Student: The target is a UPF0033 domain-containing protein from Alphaproteobacteria: MSEETLDCIGLLCPLPVLRARKRLLALPAGTILAVQASDPMAAIDLPHFCAEAGHDFLGELQGAGFTTYRIRRNAT

The starting binder is a nanobody: QVQLVESGGGSAQPGGSLRLSCAVSGSTSNIYYMGWFRQAPGKQRELVARILRVYNSENYADSVKGRFTISRDNGWNTVYLQSNSLKPEDSAVYYCNVFDLSSDGYSYDSYWGQGTQVTVSS

Predicted complex (target, then binder):
């Protein structure tokens, strides 16, 4: 199992979703992508993206000035 | 081509109000948000307020919460910023912004107006 980090600190939504979508397409199924974002709308935008794309939204962890959102790439 | 034209800027006294308008013309694909940014001299352009179409929700900078209200018409052809309880630190050029996702959903265009000056006397 692998986990990769995507730095989206300072980017306004939907940019974190667009970046995450592109990165997830290039990763093997089951890979965890940790998206770091500072736009508070990412707390809504990233789970919404996961529901639409069929990825697992694993949760969020608050950091210093940003939040980390963990997403597991689906099988498809 | 999408064009944005701001109006409604001007001078105000502290505690006063201004209503900014932005007329959007041209063909958009899939608007993600419409909003207002501002830039004071020597500072970076900062988000003031936006309406996210997908969520039909509003997002404000902390510095303007409770004082500014963003709204739009039903057709997404005009976005407004009602700026109440104005302070000298609100003085800036205000820019209208439309963030438009491409029809394929993988790219975007961000459109900006020319800006309208808001000056709040000290």
């Amino acid at each position: 199992m692998s986990e990769e980090t995507l730095d989206c600190i300072g980017l306004l939504c939907p940019l974190p979703v667009l970046r995450a979508r592109k990165r997830l397409l290039a990763l093997p199924a089951g890979t965890i992508l940790a998206v770091q974002a500072s736009d508070p709308m990412a707390a809504i935008d990233l789970p919404h993206f996961c529901a639409e794309a069929g990825h697992d939204f694993l949760g969020e962890l608050q950091g210093a000035g940003f939040t980390t959102y963990r997403i597991r790439r689906n099988a498809t | 081509q999408v064009q944005l034209v701001e109006s409604g800027g001007g001078s105000a006294q502290p505690g006063g109000s201004l209503r900014l308008s932005c007329a959007v013309s041209g063909s958009t694909s899939n608007i993600y948000y419409m909003g207002w940014f501002r830039q004071a001299p020597g500072k970076q352009r900062e988000l003031v307020a936006r309406i996210l179409r997908v969520y039909n929700s509003e997002n404000y900078a902390d510095s303007v919460k409770g004082r500014f209200t963003i709204s739009r018409d039903n057709g997404w052809n005009t976005v407004y910023l009602q700026s109440n309880s104005l302070k000298p630190e609100d003085s800036a050029v205000y820019y209208c912004n439309v963030f438009d996702l491409s029809s394929d959903g993988y790219s975007y265009d961000s459109y900006w107006g020319q800006g309208t000056q808001v000056t709040v006397s000290s």

How does it sit?

Tutor: Every structure and outcome here is computed, not measured. Numbering is sequential along each chain, not by an antibody scheme.

In CDR1, Tyr32 rests on target Cys13 and Pro14 and hydrogen-bonds to Asp45. In CDR2, Arg50 pairs with target Asp39 and bonds to the Cys13 backbone, Leu52 and Asn59 meet target Met41, and Tyr55 lies against target Ile44, Asp45 and His48. In CDR3, Phe99, Leu101, Tyr106 and Tyr108 together cover target Pro14, Leu15, Leu18 and Arg21. Framework Phe37 touches target Leu12. This is our first template, the running best on which each trial builds.

Student: Does Leu101 to Trp favour binding or disfavour it?

Tutor: Disfavours it, by prediction. Both side chains lie on target Leu18, so the extra bulk finds no new partner.

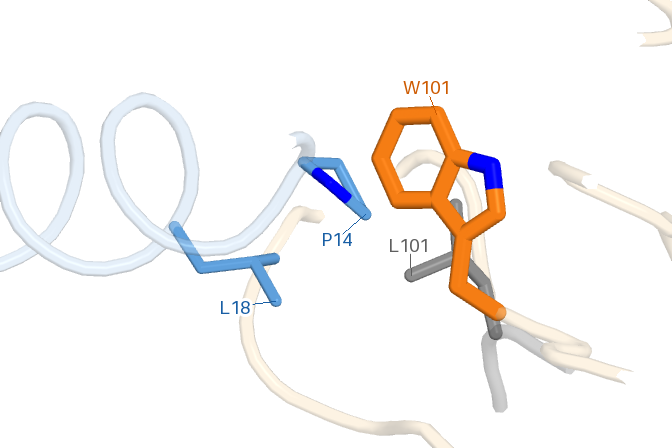
Leu101 to Trp near target Pro14 and Leu18, with the old side chain gray, the new one orange and target residues blue. Dashes in these pictures mark polar contacts in a single prediction; the text goes by what most predictions agree on, which may be fewer bonds.

Student: Say whether Tyr32 to Phe, Ser103 to Ile and Gly105 to Tyr raise binding.

Tutor: They do in the model, and this becomes the template. Gly105 only grazed the target, whereas Tyr105 covers target Val17, Leu18 and Phe49 and hydrogen-bonds to Asp45 and His48. Phe32 keeps its packing without the bond to target Asp45, and Ile103 just brushes target Glu52. Tyr105 looks the likeliest contributor, but no swap is isolated.

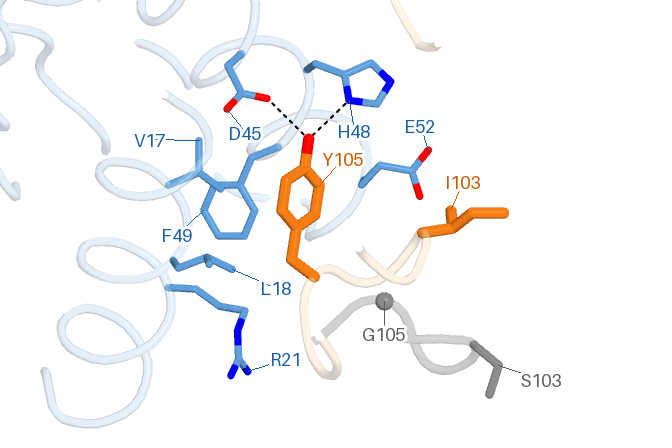
Gly105 to Tyr and Ser103 to Ile near target Val17, Leu18, Asp45, His48, Phe49 and Glu52.

Student: Do Tyr33 to Trp, Ser57 to Met, Phe99 to Tyr and Ile103 to His strengthen the binder's hold?

Tutor: No, predicted binding gets weaker. Trp33 and Met57 gain contacts, but Tyr99 gives up the packing on target Pro14, Leu15 and Leu18, and His103 has no steady partner. A hydroxyl may suit that nonpolar patch poorly.

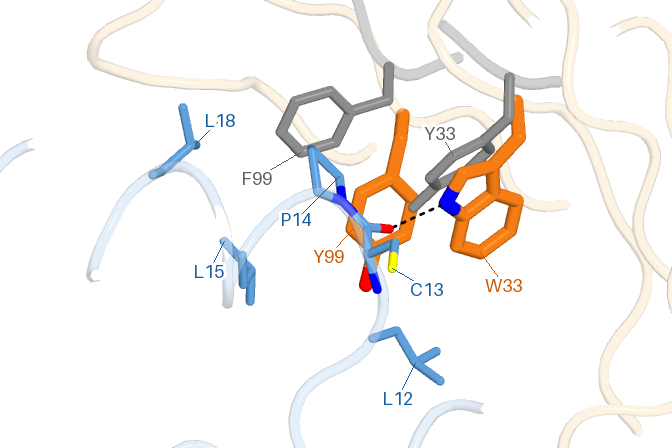
Phe99 to Tyr and Tyr33 to Trp near target Leu12, Cys13, Pro14, Leu15 and Leu18.

Student: Rate Asn59 to Asp, Leu101 to Pro and Tyr106 to Phe.

Tutor: Very harmful, the prediction suggests. The old residues touched target Met41, Pro14 and Arg21 respectively, and the variant cannot be placed reliably. Proline might distort CDR3, though any of the three could be responsible.

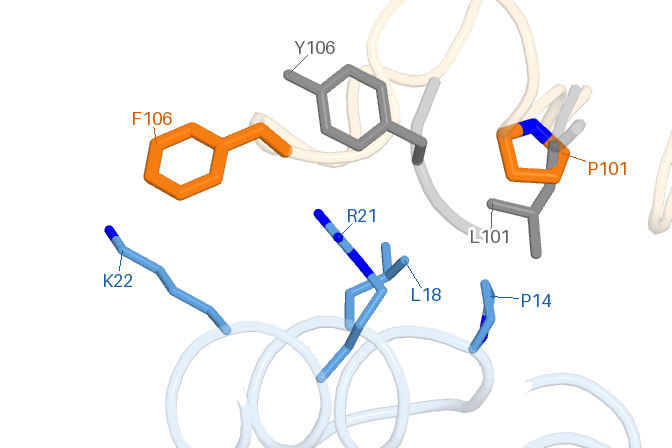
Tyr106 to Phe and Leu101 to Pro near target Pro14, Leu18 and Arg21.

Student: Gain, loss or no change from Tyr33 to Thr?

Tutor: A large predicted loss. Tyr33 only skimmed target Cys13 and Pro14, yet with threonine, which makes no lasting contact, binder Phe32 and Arg50 lose target Cys13, and binder Leu47 loses target Leu12. Position 33 may help seat its neighbours on this loop.

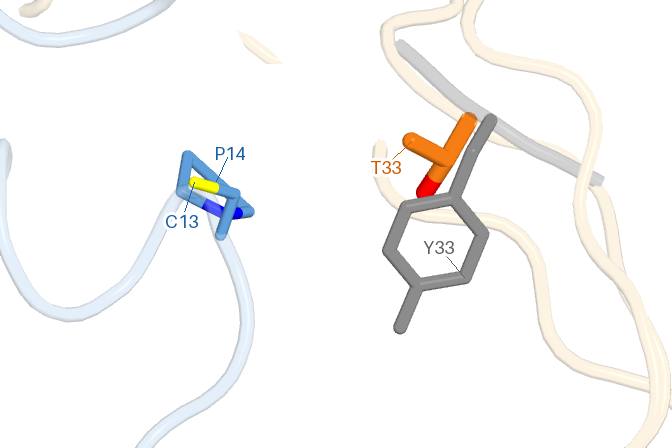
Tyr33 to Thr near target Cys13 and Pro14.

Student: Do Phe32 to Arg, Val54 to Thr and Asn59 to Thr favour binding or disfavour it?

Tutor: They strongly disfavour it in the model, which finds no dependable arrangement. Replacing the ring on target Cys13, Pro14 and Asp45 with a flexible, charged chain may be costly, but the other swaps cloud the cause.

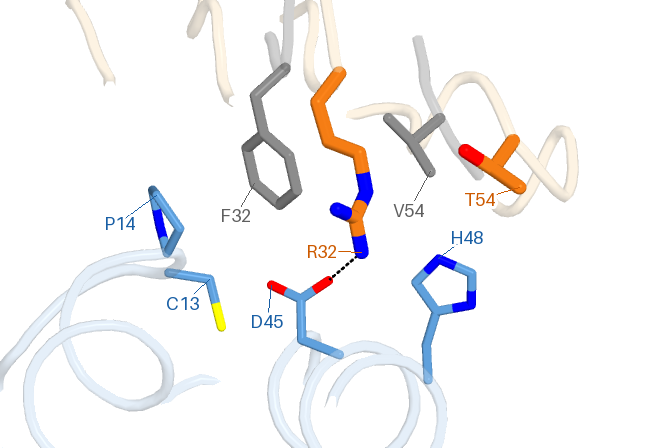
Phe32 to Arg and Val54 to Thr near target Cys13, Pro14, Asp45 and His48.

Student: Say whether Tyr33 to Arg raises binding.

Tutor: It does, by prediction, and Arg33 joins the template. It takes over from binder Arg50 in hydrogen-bonding to the target's Cys13 backbone, while Arg50 gains packing on target Met41. Arginine plausibly offers a donor with the reach that threonine lacks.

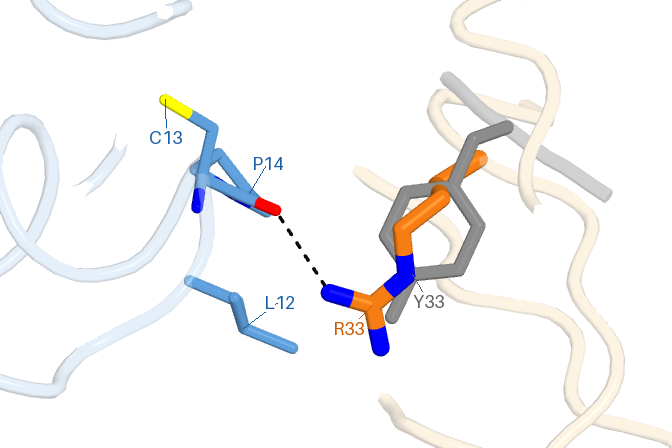
Tyr33 to Arg near target Leu12, Cys13 and Pro14.

Student: Do Tyr55 to Lys, Ser57 to Arg, Phe99 to Leu and Tyr106 to His strengthen the hold?

Tutor: No, computed binding gets far weaker, with no trustworthy pose. Three large rings are replaced at once, including Tyr55, which spanned target Met41, Ile44, Asp45 and His48. Their broad packing is probably hard to replace.

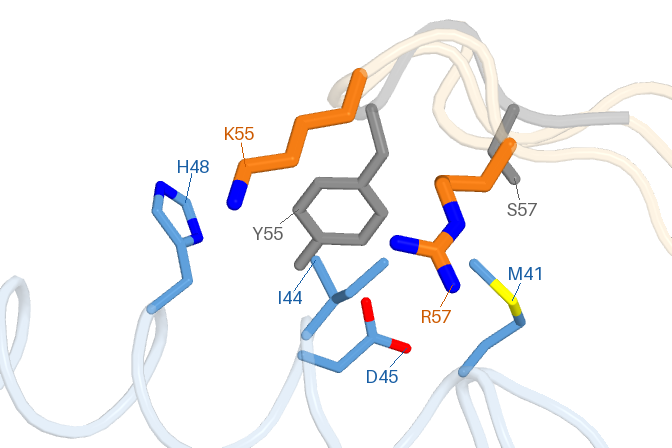
Tyr55 to Lys and Ser57 to Arg near target Met41, Ile44, Asp45 and His48.

Student: Rate Val54 to Leu, Leu101 to Val and Ile103 to Ser.

Tutor: Very harmful, as modelled. Leu54 reaches target Ile44, Asp45 and His48, but the shorter Val101 loses target Pro14, and binder Phe32, Leu47 and Tyr55 also shed contacts. Position 103 stays clear of the target. The losses seem to outweigh the new packing.

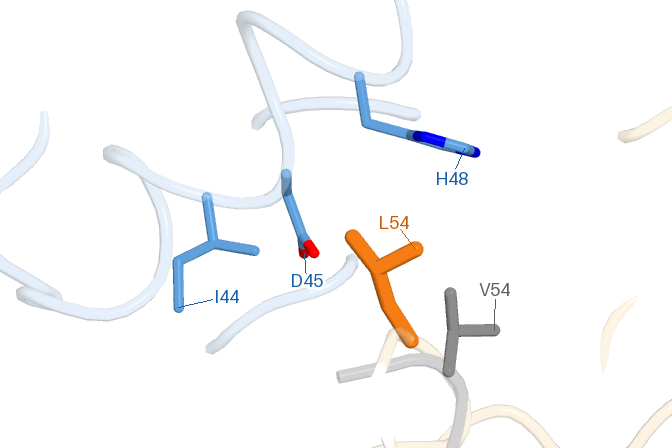
Val54 to Leu near target Ile44, Asp45 and His48.

Student: Gain, loss or no change from Leu52 to Phe?

Tutor: A large computed loss. Leucine sat on target Met41, but the ring goes to target Ile44 and His48, and binder Phe32 slips off target Cys13. In these surroundings, the added bulk seems to shift the binder.

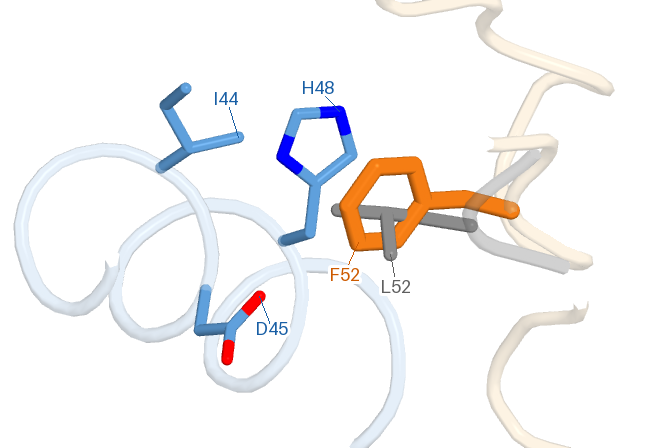
Leu52 to Phe near target Ile44, Asp45 and His48.

Student: Does Ser57 to Ala favour binding or disfavour it?

Tutor: Strongly disfavours it, by prediction. Serine lay against target Met41, which alanine only brushes. Binder Val54 and Asn59 gain contacts, but Tyr55 loses target Met41 and its bond to Asp45. The small hydroxyl may help organise this version of CDR2.

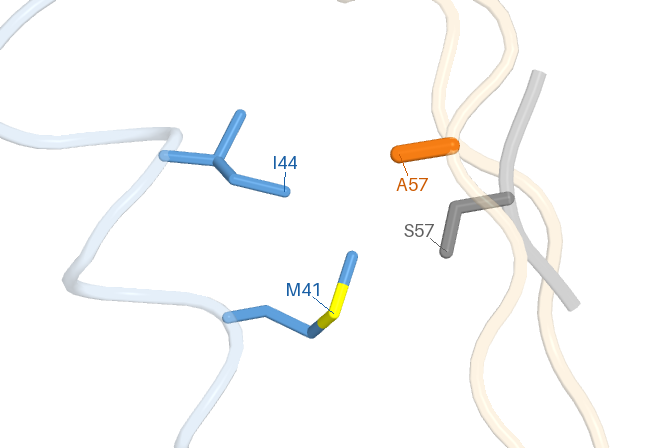
Ser57 to Ala near target Met41 and Ile44.

Student: Say whether Leu52 to Ile, Phe99 to Glu, Tyr105 to His and Tyr108 to Ser raise binding.

Tutor: They don't; predicted binding falls sharply, and the placement is uncertain. All three replaced rings touched target Leu18, and smaller polar or charged groups probably cover that greasy surface poorly.

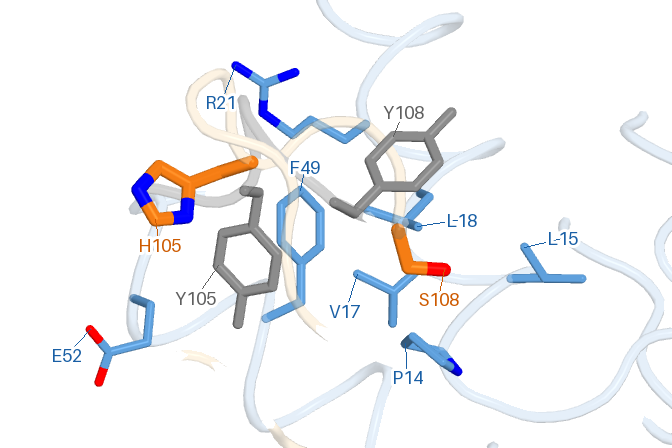
Tyr105 to His and Tyr108 to Ser near target Leu15, Val17, Leu18, Arg21 and Phe49.

Student: Do Phe32 to Tyr, Tyr105 to Trp and Tyr106 to Leu strengthen the hold?

Tutor: No, modelled binding gets weaker. Tyr32 gains a hydrogen bond to target Asp45 and Trp105 one to target Glu52, while Leu106 touches target Arg21 without tyrosine's bond. The contacts don't clearly explain the decline.

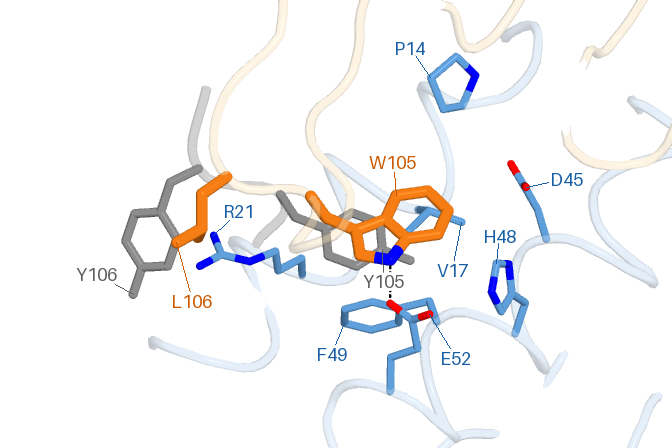
Tyr105 to Trp and Tyr106 to Leu near target Val17, Arg21, Asp45, Phe49 and Glu52.

Student: Rate Leu52 to Phe, Val54 to Leu, Ser57 to Ala and Ser110 to Glu.

Tutor: Beneficial, the prediction suggests, and all four enter the template. Phe52 now stays on target Met41, Ala57 grazes it, and binder Asn59 returns to it. Leu54 meets target His48, binder Tyr105 regains its bond to target Asp45, and Glu110 has no steady target partner. Phe52 and Ala57 each hurt alone, so context matters. Perhaps the CDR2 swaps accommodate one another, though a role for Glu110 cannot be excluded.

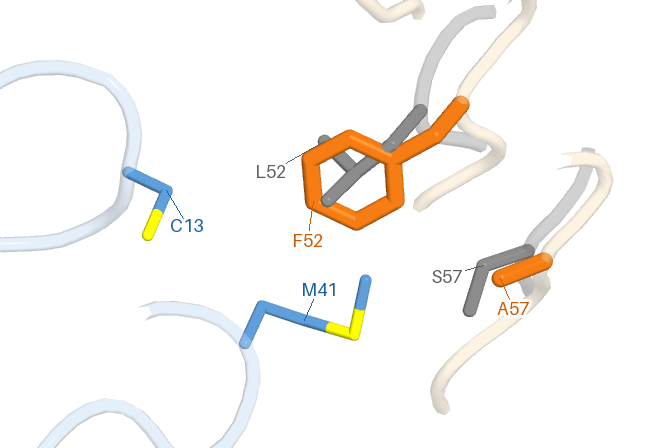
Leu52 to Phe and Ser57 to Ala near target Cys13 and Met41.

Student: Gain, loss or no change from Leu54 to Gln, Phe99 to Arg, Tyr105 to Trp and Tyr108 to Glu?

Tutor: A large predicted loss, with no reliable structure. Charges replace the rings at 99 and 108, which both lay on target Leu18, and burying them there would probably be costly.

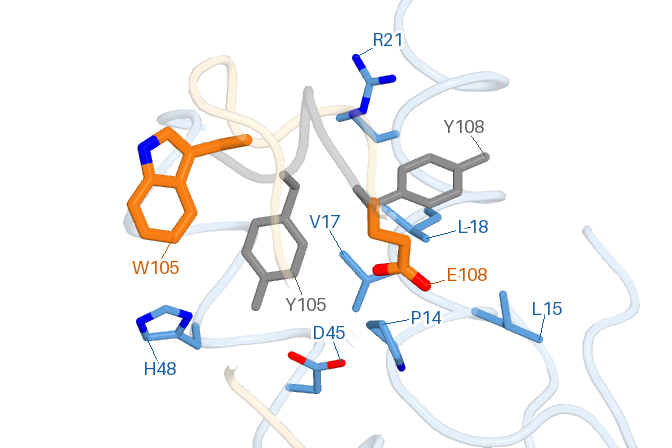
Tyr105 to Trp and Tyr108 to Glu near target Val17, Leu18, Asp45 and His48.

Student: Do Arg33 to Lys, Phe52 to Tyr and Asn59 to Asp favour binding or disfavour it?

Tutor: They heavily disfavour it in the model, leaving no convincing pose. Lysine may miss the target's Cys13 backbone, and a new hydroxyl and charge may sit badly beside target Met41.

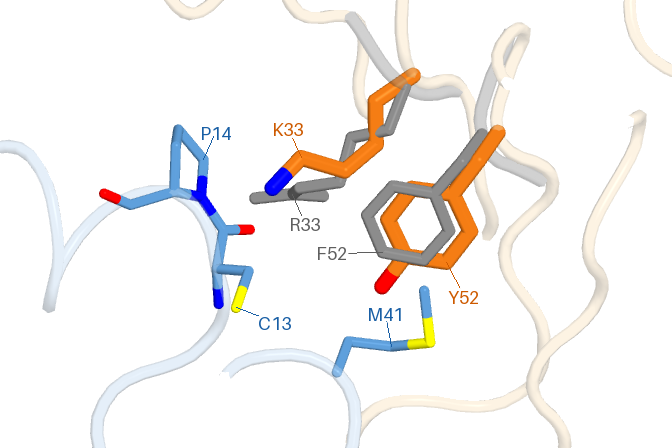
Phe52 to Tyr and Arg33 to Lys near target Cys13, Pro14 and Met41.

Student: Say whether Phe99 to Ser raises binding.

Tutor: It doesn't; predicted binding drops steeply, and the binder has no settled position. This swap isolates Phe99, whose ring covered target Pro14, Leu15 and Leu18. Small, polar serine presumably leaves that patch unfilled.

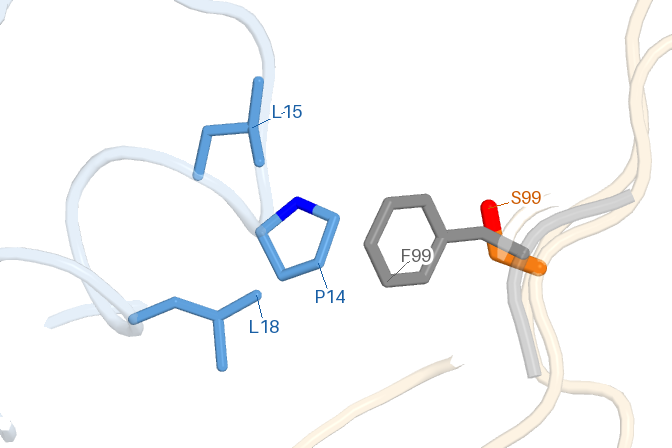
Phe99 to Ser near target Pro14, Leu15 and Leu18.

Student: Which design comes out best?

Tutor: The template from the fourteenth trial, with a confidently modelled interface and far better predicted binding than the start. It carries Phe32, Arg33, Phe52, Leu54, Ala57, Ile103, Tyr105 and Glu110: QVQLVESGGGSAQPGGSLRLSCAVSGSTSNIFRMGWFRQAPGKQRELVARIFRLYNAENYADSVKGRFTISRDNGWNTVYLQSNSLKPEDSAVYYCNVFDLSIDYYSYDEYWGQGTQVTVSS

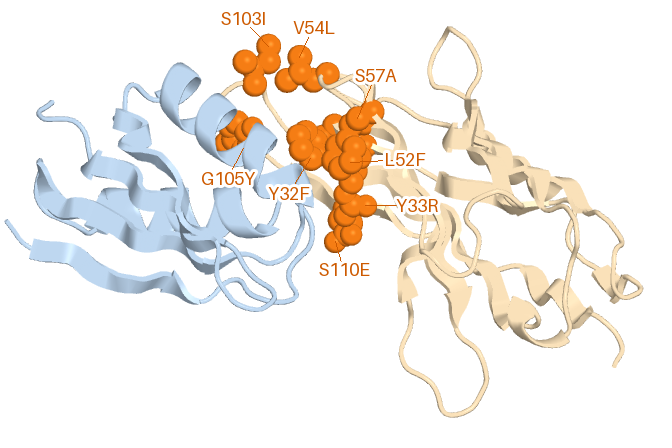
The final complex, with the target pale blue, the binder pale orange and side chains that differ from the start as orange spheres.

Student: What does this target want from a binder?

Tutor: The predictions favour nonpolar cover for target Pro14, Leu15 and Leu18, centred on binder Phe99 with Phe32, Leu101 and Tyr108 alongside. They favour tyrosines at binder 55 and 105, which pack broadly and bond to target Asp45, and at 106, against target Arg21. At 33, arginine supplies a long donor for the target's Cys13 backbone, while binder Arg50 pairs with target Asp39.

Around target Met41 and His48, binder 52, 54 and 57 are best judged together, as a ring, a leucine and a small residue in the favoured design. The predictions discourage threonine at 33, tryptophan at 101, replacing Phe99, and trading interface rings for small or charged side chains.